Scientist: The target is the dinitrogenase iron-molybdenum cofactor biosynthesis protein from Thermodesulfobacteriota: MTRKTIAVPSMHPGGLDAMRAGHFGHCDVFTLVSVENNEIKDITIVENPPHTQGGCIGPVNTLYSNGAHALIVGGIGMRPLMGFRQYGIDVYYGPQGETVREVVDLLLRGELELIGDHQVCGGGGRMM

The starting nanobody, numbered sequentially along its chain, is: QVQLQESGGGLVQPGGSLRLSCAASGSTSGISEMGWYRQVPGKERELVATIRIFGIEQFADSARGRFTISRGNAKNTVYLQMNNLKPEDTAVYYCWSSPAGRIFYDTWGQGTQVTVSS

The two are predicted to dock like this:
């Protein structure tokens, strides 16, 4: 496996032992985990930028600029999901209650699935 | 399915230059990143340079400043310009691509030999 960067929305202060934020749009920071040969190699913490009018695209651009290949979330809206798909950043569903390390380990074992359109929060299901 | 075809390898003297090309064919709309790895016999493949669809580049320290990478927009083609070649650059150079949706399912070319004679 070649080197990949996995982004994980995280609670302050971030890092491998931090708890994950449940929703992409409501995190303190992103923990970017570099993996290679099925092993964690390095981490970087990136601040979640302030929301602007139209909300969720700033973080999409930030993660792409920082080299993210994938993102692990507990929830995400359709607009940021489409942004990640446009950039070729894979978005995985990660179950709640794990640290960053735990959820990255699940991804490396192939135990997480890509988010499907039916799993998206808020976009097409907002009035339900 | 993506197929990668390399060209441009060969024998060159120290200080010389080579340009490697790689053309992707097949289901190329899903390619998110392309680049080059190299392998010396008995060692694992190592990154040389990569480029993402919107232009973010990565280089190994050994390549930085001597090599450049570029991508042909219309052809899903990637080029590696290698300048000031050294004997330690001798290796098999593999074109590589990474698809969106399957980040763990890399595609590799056959490899092209680069030999820098001392």
């Amino acid at each position: 496996m070649t080197r990949k960067t996995i982004a994980v929305p995280s609670m302050h202060p971030g890092g491998l032992d931090a708890m994950r934020a449940g929703h992409f749009g409501h995190c303190d920071v992103f923990t970017l985990v570099s993996v290679e040969n099925n092993e964690i190699k390095d981490i970087t913490i990136v601040e979640n930028p302030p929301h602007t009018q139209g909300g969720c695209i700033g973080p999409v651009n930030t993660l792409y600029s920082n080299g993210a290949h994938a993102l692990i979330v507990g929830g995400i809206g359709m607009r940021p999901l489409m942004g990640f798909r446009q950039y070729g950043i894979d978005v995985y569903y990660g179950p709640q209650g794990e640290t960053v390390r735990e959820v990255v380990d699940l991804l490396l074992r192939g135990e997480l699935e890509l988010i499907g359109d039916h799993q998206v929060c808020g976009g097409g299901g907002r009035m339900m | 399915q993506v197929q990668l075809q390399e060209s441009g390898g060969g024998l060159v003297q120290p200080g010389g230059s080579l340009r490697l090309s790689c053309a992707a064919s097949g289901s190329t709309s899903g390619i998110s990143e392309m680049g080059w790895y190299r392998q010396v016999p008995g060692k694992e493949r190592e990154l040389v340079a990569t480029i993402r669809i919107f232009g973010i580049e990565q280089f190994a320290d050994s390549a930085r400043g001597r090599f450049t990478i570029s991508r042909g927009n219309a052809k899903n083609t990637v080029y590696l310009q290698m300048n000031n070649l050294k004997p330690e650059d001798t290796a098999v150079y593999y074109c590589w691509s990474s698809p969106a949706g399957r980040i763990f399912y890399d595609t590799w070319g056959q490899g092209t030999q680069v030999t820098v004679s001392s």

Colleague: Every structure and every effect on binding here is computed, not measured.

Scientist: The nanobody's Ile56, in CDR2, rests against target Tyr64. Does Ile56→Leu damage binding?

Colleague: It doesn't; predicted binding improves, and this becomes the incumbent, the design to beat. Leucine still meets Tyr64, while binder Ile103 loses a backbone hydrogen bond to target Asp90. The contacts don't explain the gain.

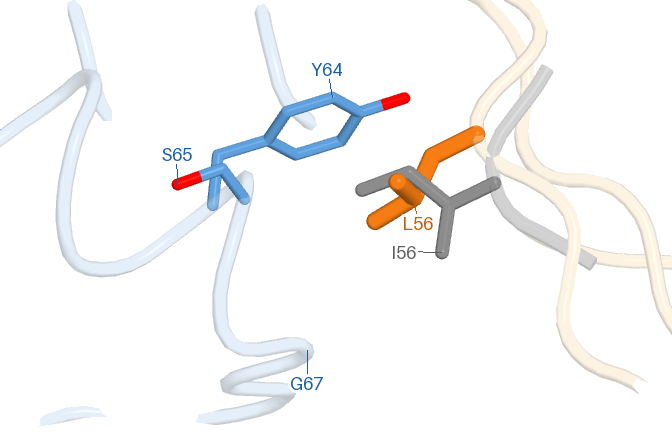
Ile56→Leu beside target Tyr64, Ser65 and Gly67, with the old side chain gray, the new one orange and target residues blue. Only one of the repeated predictions is pictured each time, with dashes for its possible hydrogen bonds; only those that persist from model to model count as bonds in the text.

Scientist: Ser98 in CDR3 hydrogen-bonds to target Lys4. Does the Ser98→Arg variant bind more tightly than the incumbent?

Colleague: No, far less tightly by prediction, so it is dropped. No reliable binding pose emerges. A long, positive side chain may be hard to accommodate near Lys4 in this version of the loop.

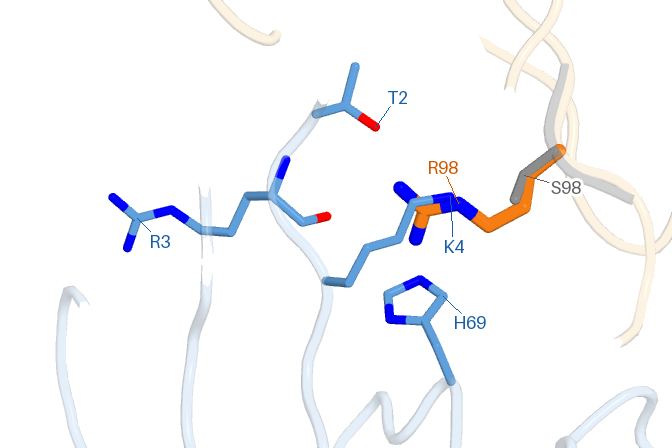
Ser98→Arg laid onto the earlier design's pose, near target Thr2, Arg3, Lys4 and His69.

Scientist: Phe54 in CDR2 touches target Tyr64, Gln86 and Tyr87, and its backbone hydrogen-bonds to Tyr64. Does Phe54→Gly impair binding?

Colleague: No, it improves modelled binding and is kept. The ring's packing disappears, but the backbone bond survives, and binder Gly55 and Leu56 add their own to Tyr64. Flexible glycine may help this loop settle.

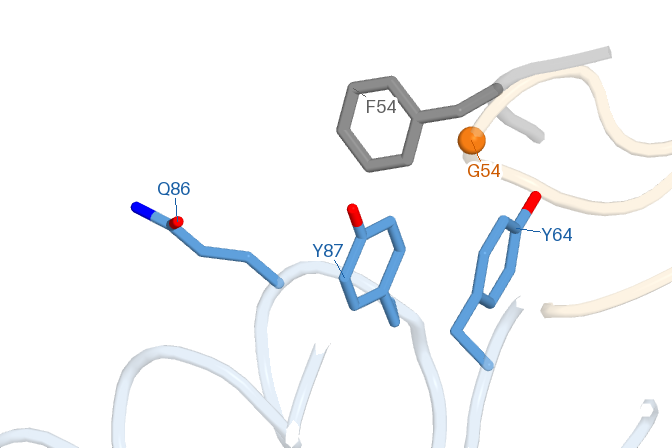
Phe54→Gly with target Tyr64, Gln86 and Tyr87.

Scientist: In CDR3, Pro99 has no lasting target contact, while Ile103 lies against target Asp90 and bonds through its backbone to target Lys4. Is Pro99→Leu/Ile103→Leu damaging?

Colleague: It isn't; predicted binding improves, and both carry forward. Leu99 makes no lasting contact either. Leu103 nestles against target Lys4, His69, Ala70 and Tyr92, with backbone bonds to Lys4 and Asp90, though binder Ser98 loses its Lys4 bond. Fuller packing could help, as could removing proline's constraint.

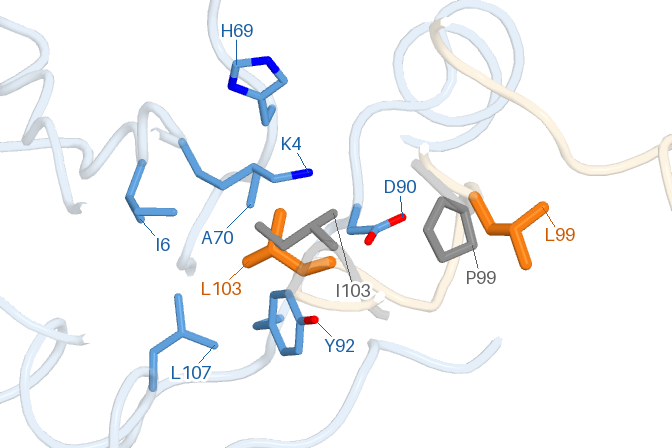
Pro99→Leu/Ile103→Leu with target Lys4, Ile6, His69, Ala70, Asp90, Tyr92 and Leu107.

Scientist: Ser32 in CDR1 grazes target Gly88, and Ser98 now only brushes target Lys4. Does Ser32→Val/Ser98→Arg bind more tightly?

Colleague: Yes, more tightly in the prediction, making it the incumbent. Val32 covers Gly88, while Arg98 lies along target Lys4 and His69 and hydrogen-bonds to Gly88's backbone. These may outweigh losses elsewhere, including binder Glu33's bond to His69. Arginine fared very badly before, so its setting seems to matter, whether through valine or the intervening swaps.

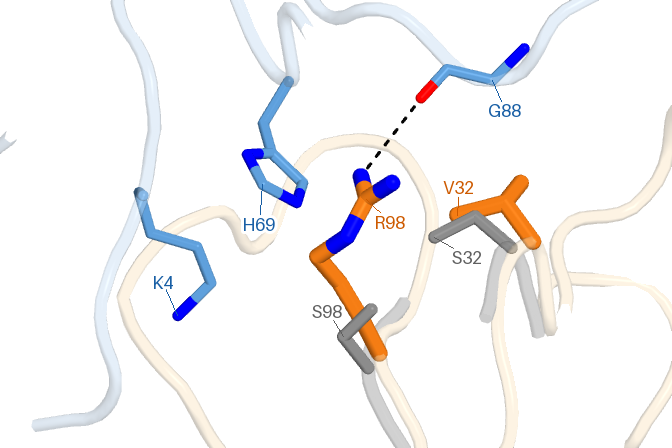
Ser32→Val/Ser98→Arg with target Lys4, His69 and Gly88.

Scientist: In CDR3, Ala100 skims target Asp90. Asp106 packs and hydrogen-bonds with target Thr2 and forms a salt bridge with target Lys4. Does Ala100→Asn/Asp106→Ile impair binding?

Colleague: Yes, predicted binding is severely impaired, with no dependable pose, and the incumbent stays. Isoleucine's side chain can form neither hydrogen bonds nor a salt bridge, a plausible cause, but Asn100 may share the blame.

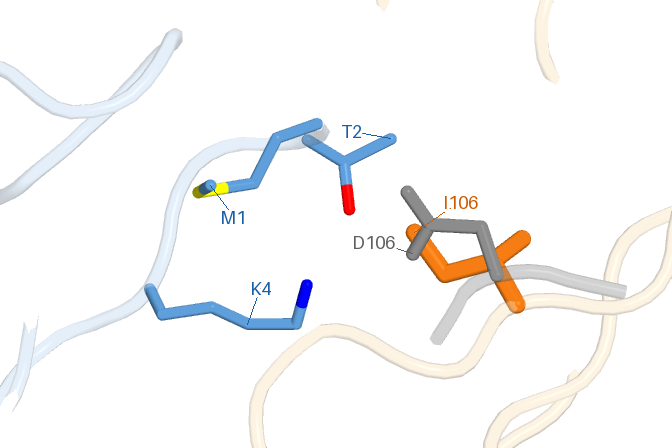
Asp106→Ile laid onto the earlier design's pose, near target Met1, Thr2 and Lys4.

Scientist: In CDR2, Arg52 packs against target Tyr64, Gly67 and His69, hydrogen-bonding to His69 and the backbones of Gly67 and Ala68. Ile53 touches target Tyr87. Does Arg52→Ser/Ile53→Pro do damage?

Colleague: It does; computed binding suffers, so both are discarded. Ser52 keeps only the Tyr64 contact, while Pro53 still meets Tyr87. Serine is probably too short to replace arginine's network, although proline could also distort the loop.

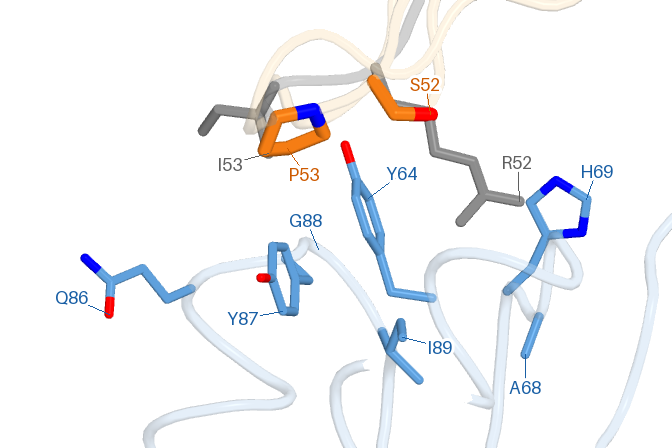
Arg52→Ser/Ile53→Pro with target Tyr64, Ala68, His69 and Gln86 through Ile89.

Scientist: Glu57 and Gln58 in CDR2 have no steady hold on the target. Does Glu57→Leu/Gln58→Thr bind more tightly?

Colleague: No, about as tightly by prediction, and the incumbent stands. Neither replacement engages the target, which probably explains it.

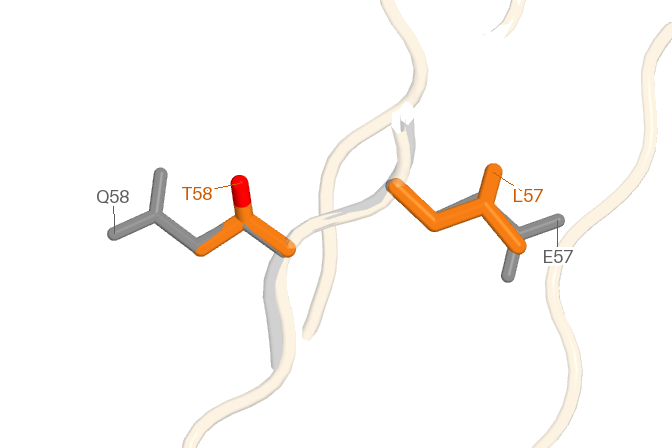
Glu57→Leu/Gln58→Thr, with no target residue near enough to draw.

Scientist: Thr28 in CDR1 also lacks a persistent target contact. Does Thr28→Val impair binding?

Colleague: No; modelled binding is left intact, but the swap isn't adopted. Valine stays clear too, so trading hydroxyl for methyl presumably matters little.

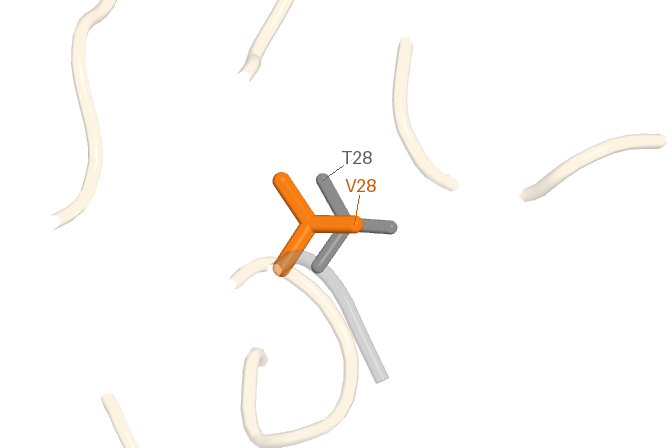
Thr28→Val, with no target residue close enough to show.

Scientist: Val32 in CDR1 sits against target Gly88. Does Val32→Gly damage binding?

Colleague: It does; predicted binding suffers, and valine stays. Glycine loses Gly88, and binder Glu33 regaining its bond to target His69 doesn't compensate. Valine likely contributes by covering backbone that Gly88, having no side chain, leaves accessible.

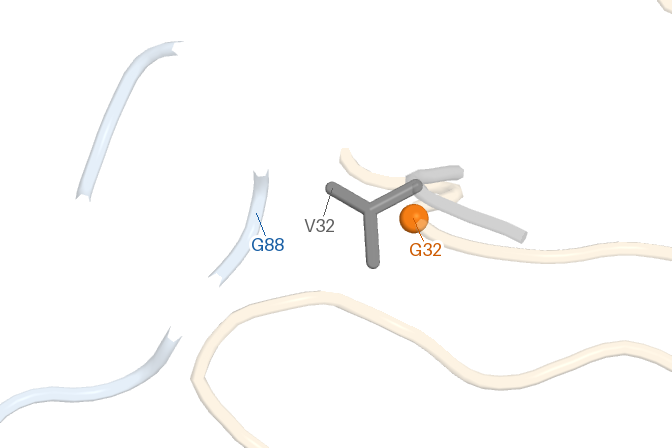
Val32→Gly with target Gly88.

Scientist: Gly54 in CDR2 has a backbone bond to target Tyr64. Does Gly54→Lys bind more tightly?

Colleague: No, just about as tightly in the model, so glycine remains. Lysine lies against target Tyr64 and Tyr87, but the backbone bonds from binder positions 54 and 55 go, as does Ile53's contact with Tyr87. The gains and losses may cancel.

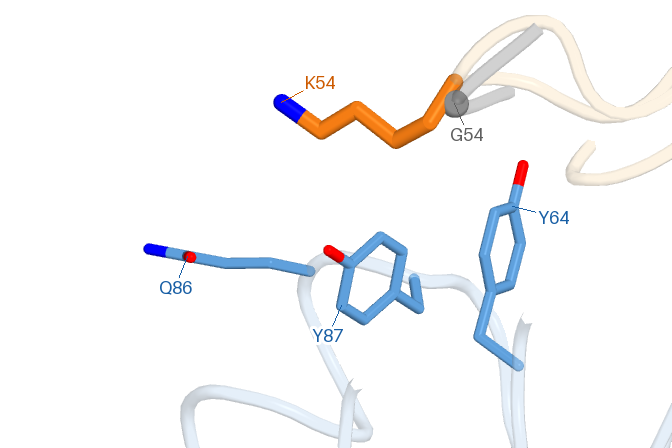
Gly54→Lys with target Tyr64, Gln86 and Tyr87.

Scientist: Glu33 in CDR1 makes only glancing contact with target His69. Does Glu33→Gln impair binding?

Colleague: No; predicted binding holds, and the incumbent is unchanged. Glutamine's contact is equally faint, suggesting the charge does little here.

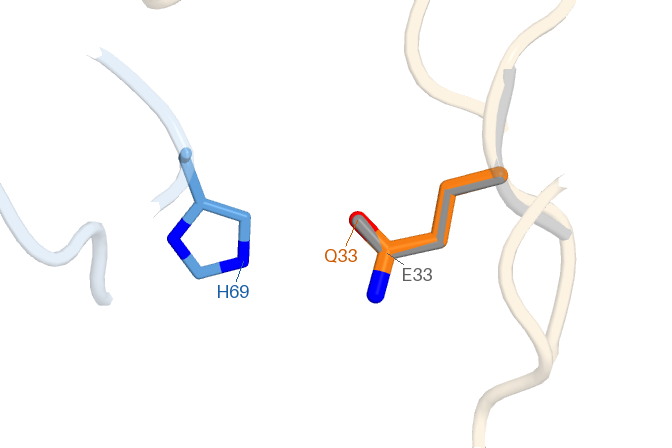
Glu33→Gln with target His69.

Scientist: Gly55 in CDR2 bonds through its backbone to target Tyr64. Phe104 in CDR3 touches target Met1, Lys4, Val35, Leu107 and Leu108. Is Gly55→Asn/Phe104→Ile damaging?

Colleague: It isn't; computed binding is stable, though neither is kept. Asn55 hardly reaches Tyr64, and Ile104 retains only Met1. Neighbors may compensate: binder Ile53 gains a backbone bond to Tyr64, and binder Leu103 reaches target Ile6 and Leu107.

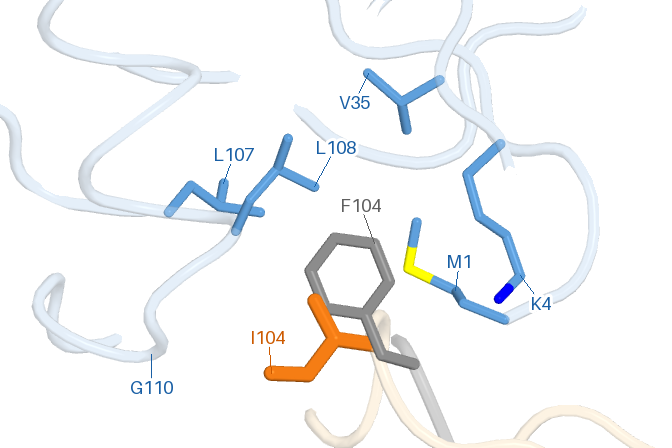
Phe104→Ile with target Met1, Lys4, Val35, Leu107, Leu108 and Gly110.

Scientist: Asp106 in CDR3 holds target Thr2 and pairs with target Lys4's charge. Does Asp106→Tyr bind more tightly?

Colleague: No, less tightly by prediction, so aspartate stays. Tyrosine packs and hydrogen-bonds with both, but the salt bridge is gone. Binder Arg98 also loses its packing against target Lys4 and His69, while its positive charge sits near Lys4's. Aspartate probably balances those charges, which would fit the earlier isoleucine variant too.

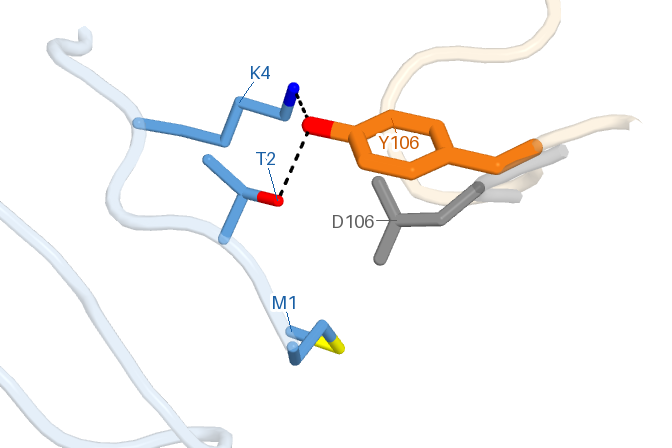
Asp106→Tyr with target Met1, Thr2 and Lys4.

Scientist: Leu56 in CDR2 meets target Tyr64 through both packing and a backbone bond. Does Leu56→Gly impair binding?

Colleague: No; modelled binding is essentially intact, and the incumbent remains. The packing goes, but that bond persists. Binder Ile53 gains a backbone bond to Tyr64 as Gly54 loses one, and Arg52 loses its bond to target Gly67. Leucine's side chain appears dispensable.

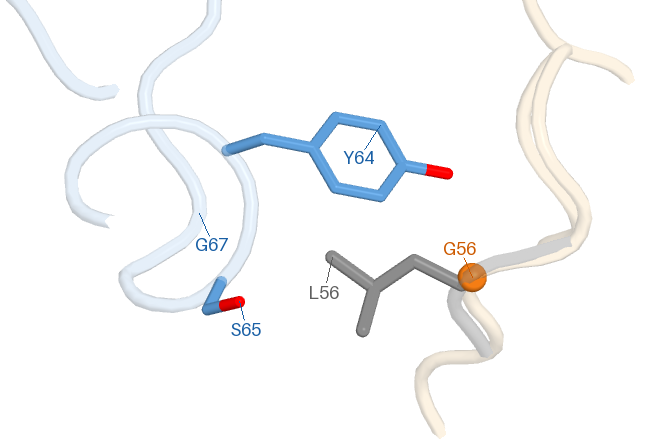
Leu56→Gly with target Tyr64, Ser65 and Gly67.

Scientist: Gly54 bonds to target Tyr64, and Phe104 covers the patch around target Met1, Val35 and Leu108. Does Gly54→Phe/Phe104→Leu damage binding?

Colleague: It doesn't; predicted binding is stable, and the pair isn't retained. Phe54 touches target Gln86 and Tyr87, while binder positions 54 and 55 lose their Tyr64 bonds. Leu104 keeps Met1 and Leu108. Glycine's earlier advantage may depend on context, or the two swaps may offset each other.

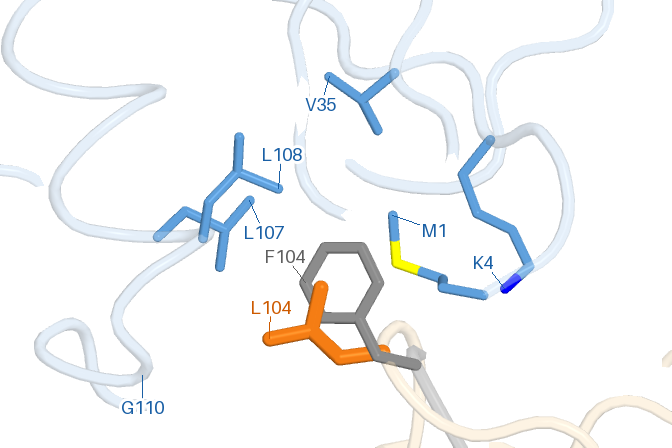
Phe104→Leu with target Met1, Lys4, Val35, Leu107, Leu108 and Gly110.

Scientist: Leu56 still packs and backbone-bonds with target Tyr64. Does Leu56→Tyr bind more tightly?

Colleague: No, less tightly in the prediction, so leucine stays. Tyrosine keeps both interactions and also touches target Ser65 and Gly67. The contacts don't account for the decline, though the ring may be an awkward fit.

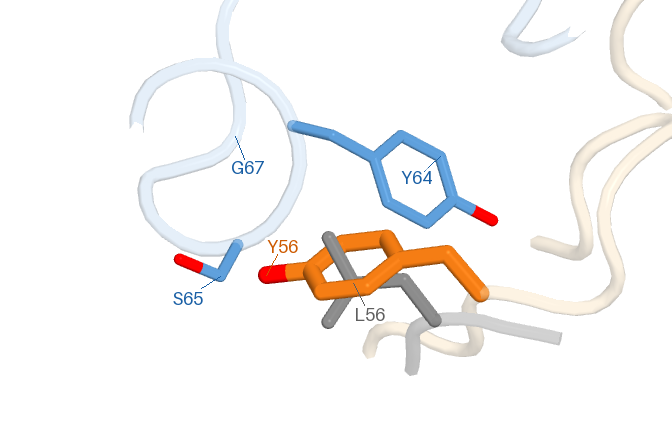
Leu56→Tyr with target Tyr64, Ser65 and Gly67.

Scientist: Which design comes out best overall?

Colleague: The one carrying Ser32→Val/Phe54→Gly/Ile56→Leu/Ser98→Arg/Pro99→Leu/Ile103→Leu, with a confidently modelled interface and far better predicted binding than the start: QVQLQESGGGLVQPGGSLRLSCAASGSTSGIVEMGWYRQVPGKERELVATIRIGGLEQFADSARGRFTISRGNAKNTVYLQMNNLKPEDTAVYYCWSRLAGRLFYDTWGQGTQVTVSS

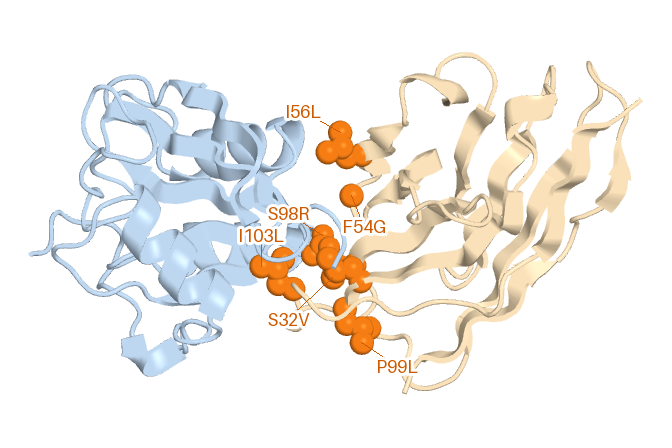
The final complex, with the target pale blue, the binder pale orange and side chains that differ from the start as orange spheres.

Scientist: What does this target want from a binder?

Colleague: In CDR3, the predictions favor Asp106 against target Thr2 and Lys4, and Leu103 packed among target Lys4, His69, Ala70 and Tyr92, with backbone bonds to target Lys4 and Asp90 anchoring the loop. Leu103's support comes only jointly with Leu99. Binder position 104 accepts several hydrophobic residues, at least in paired swaps.

Target Gly88 suits a compact hydrophobic Val32, with Arg98 reaching its backbone, though arginine is favored only alongside the other retained swaps. In CDR2, the predictions favor long, hydrogen-bonding Arg52 beside target Gly67 to His69, and backbone bonds to target Tyr64, with latitude at binder position 54 and leucine or glycine at 56. Binder positions 28, 33, 57 and 58 seem indifferent to the swaps tried.

The predictions argue against removing Asp106's charge, stripping Val32's side chain, combining Ser52 with Pro53, or putting tyrosine at 56, where extra contacts come with weaker modelled binding.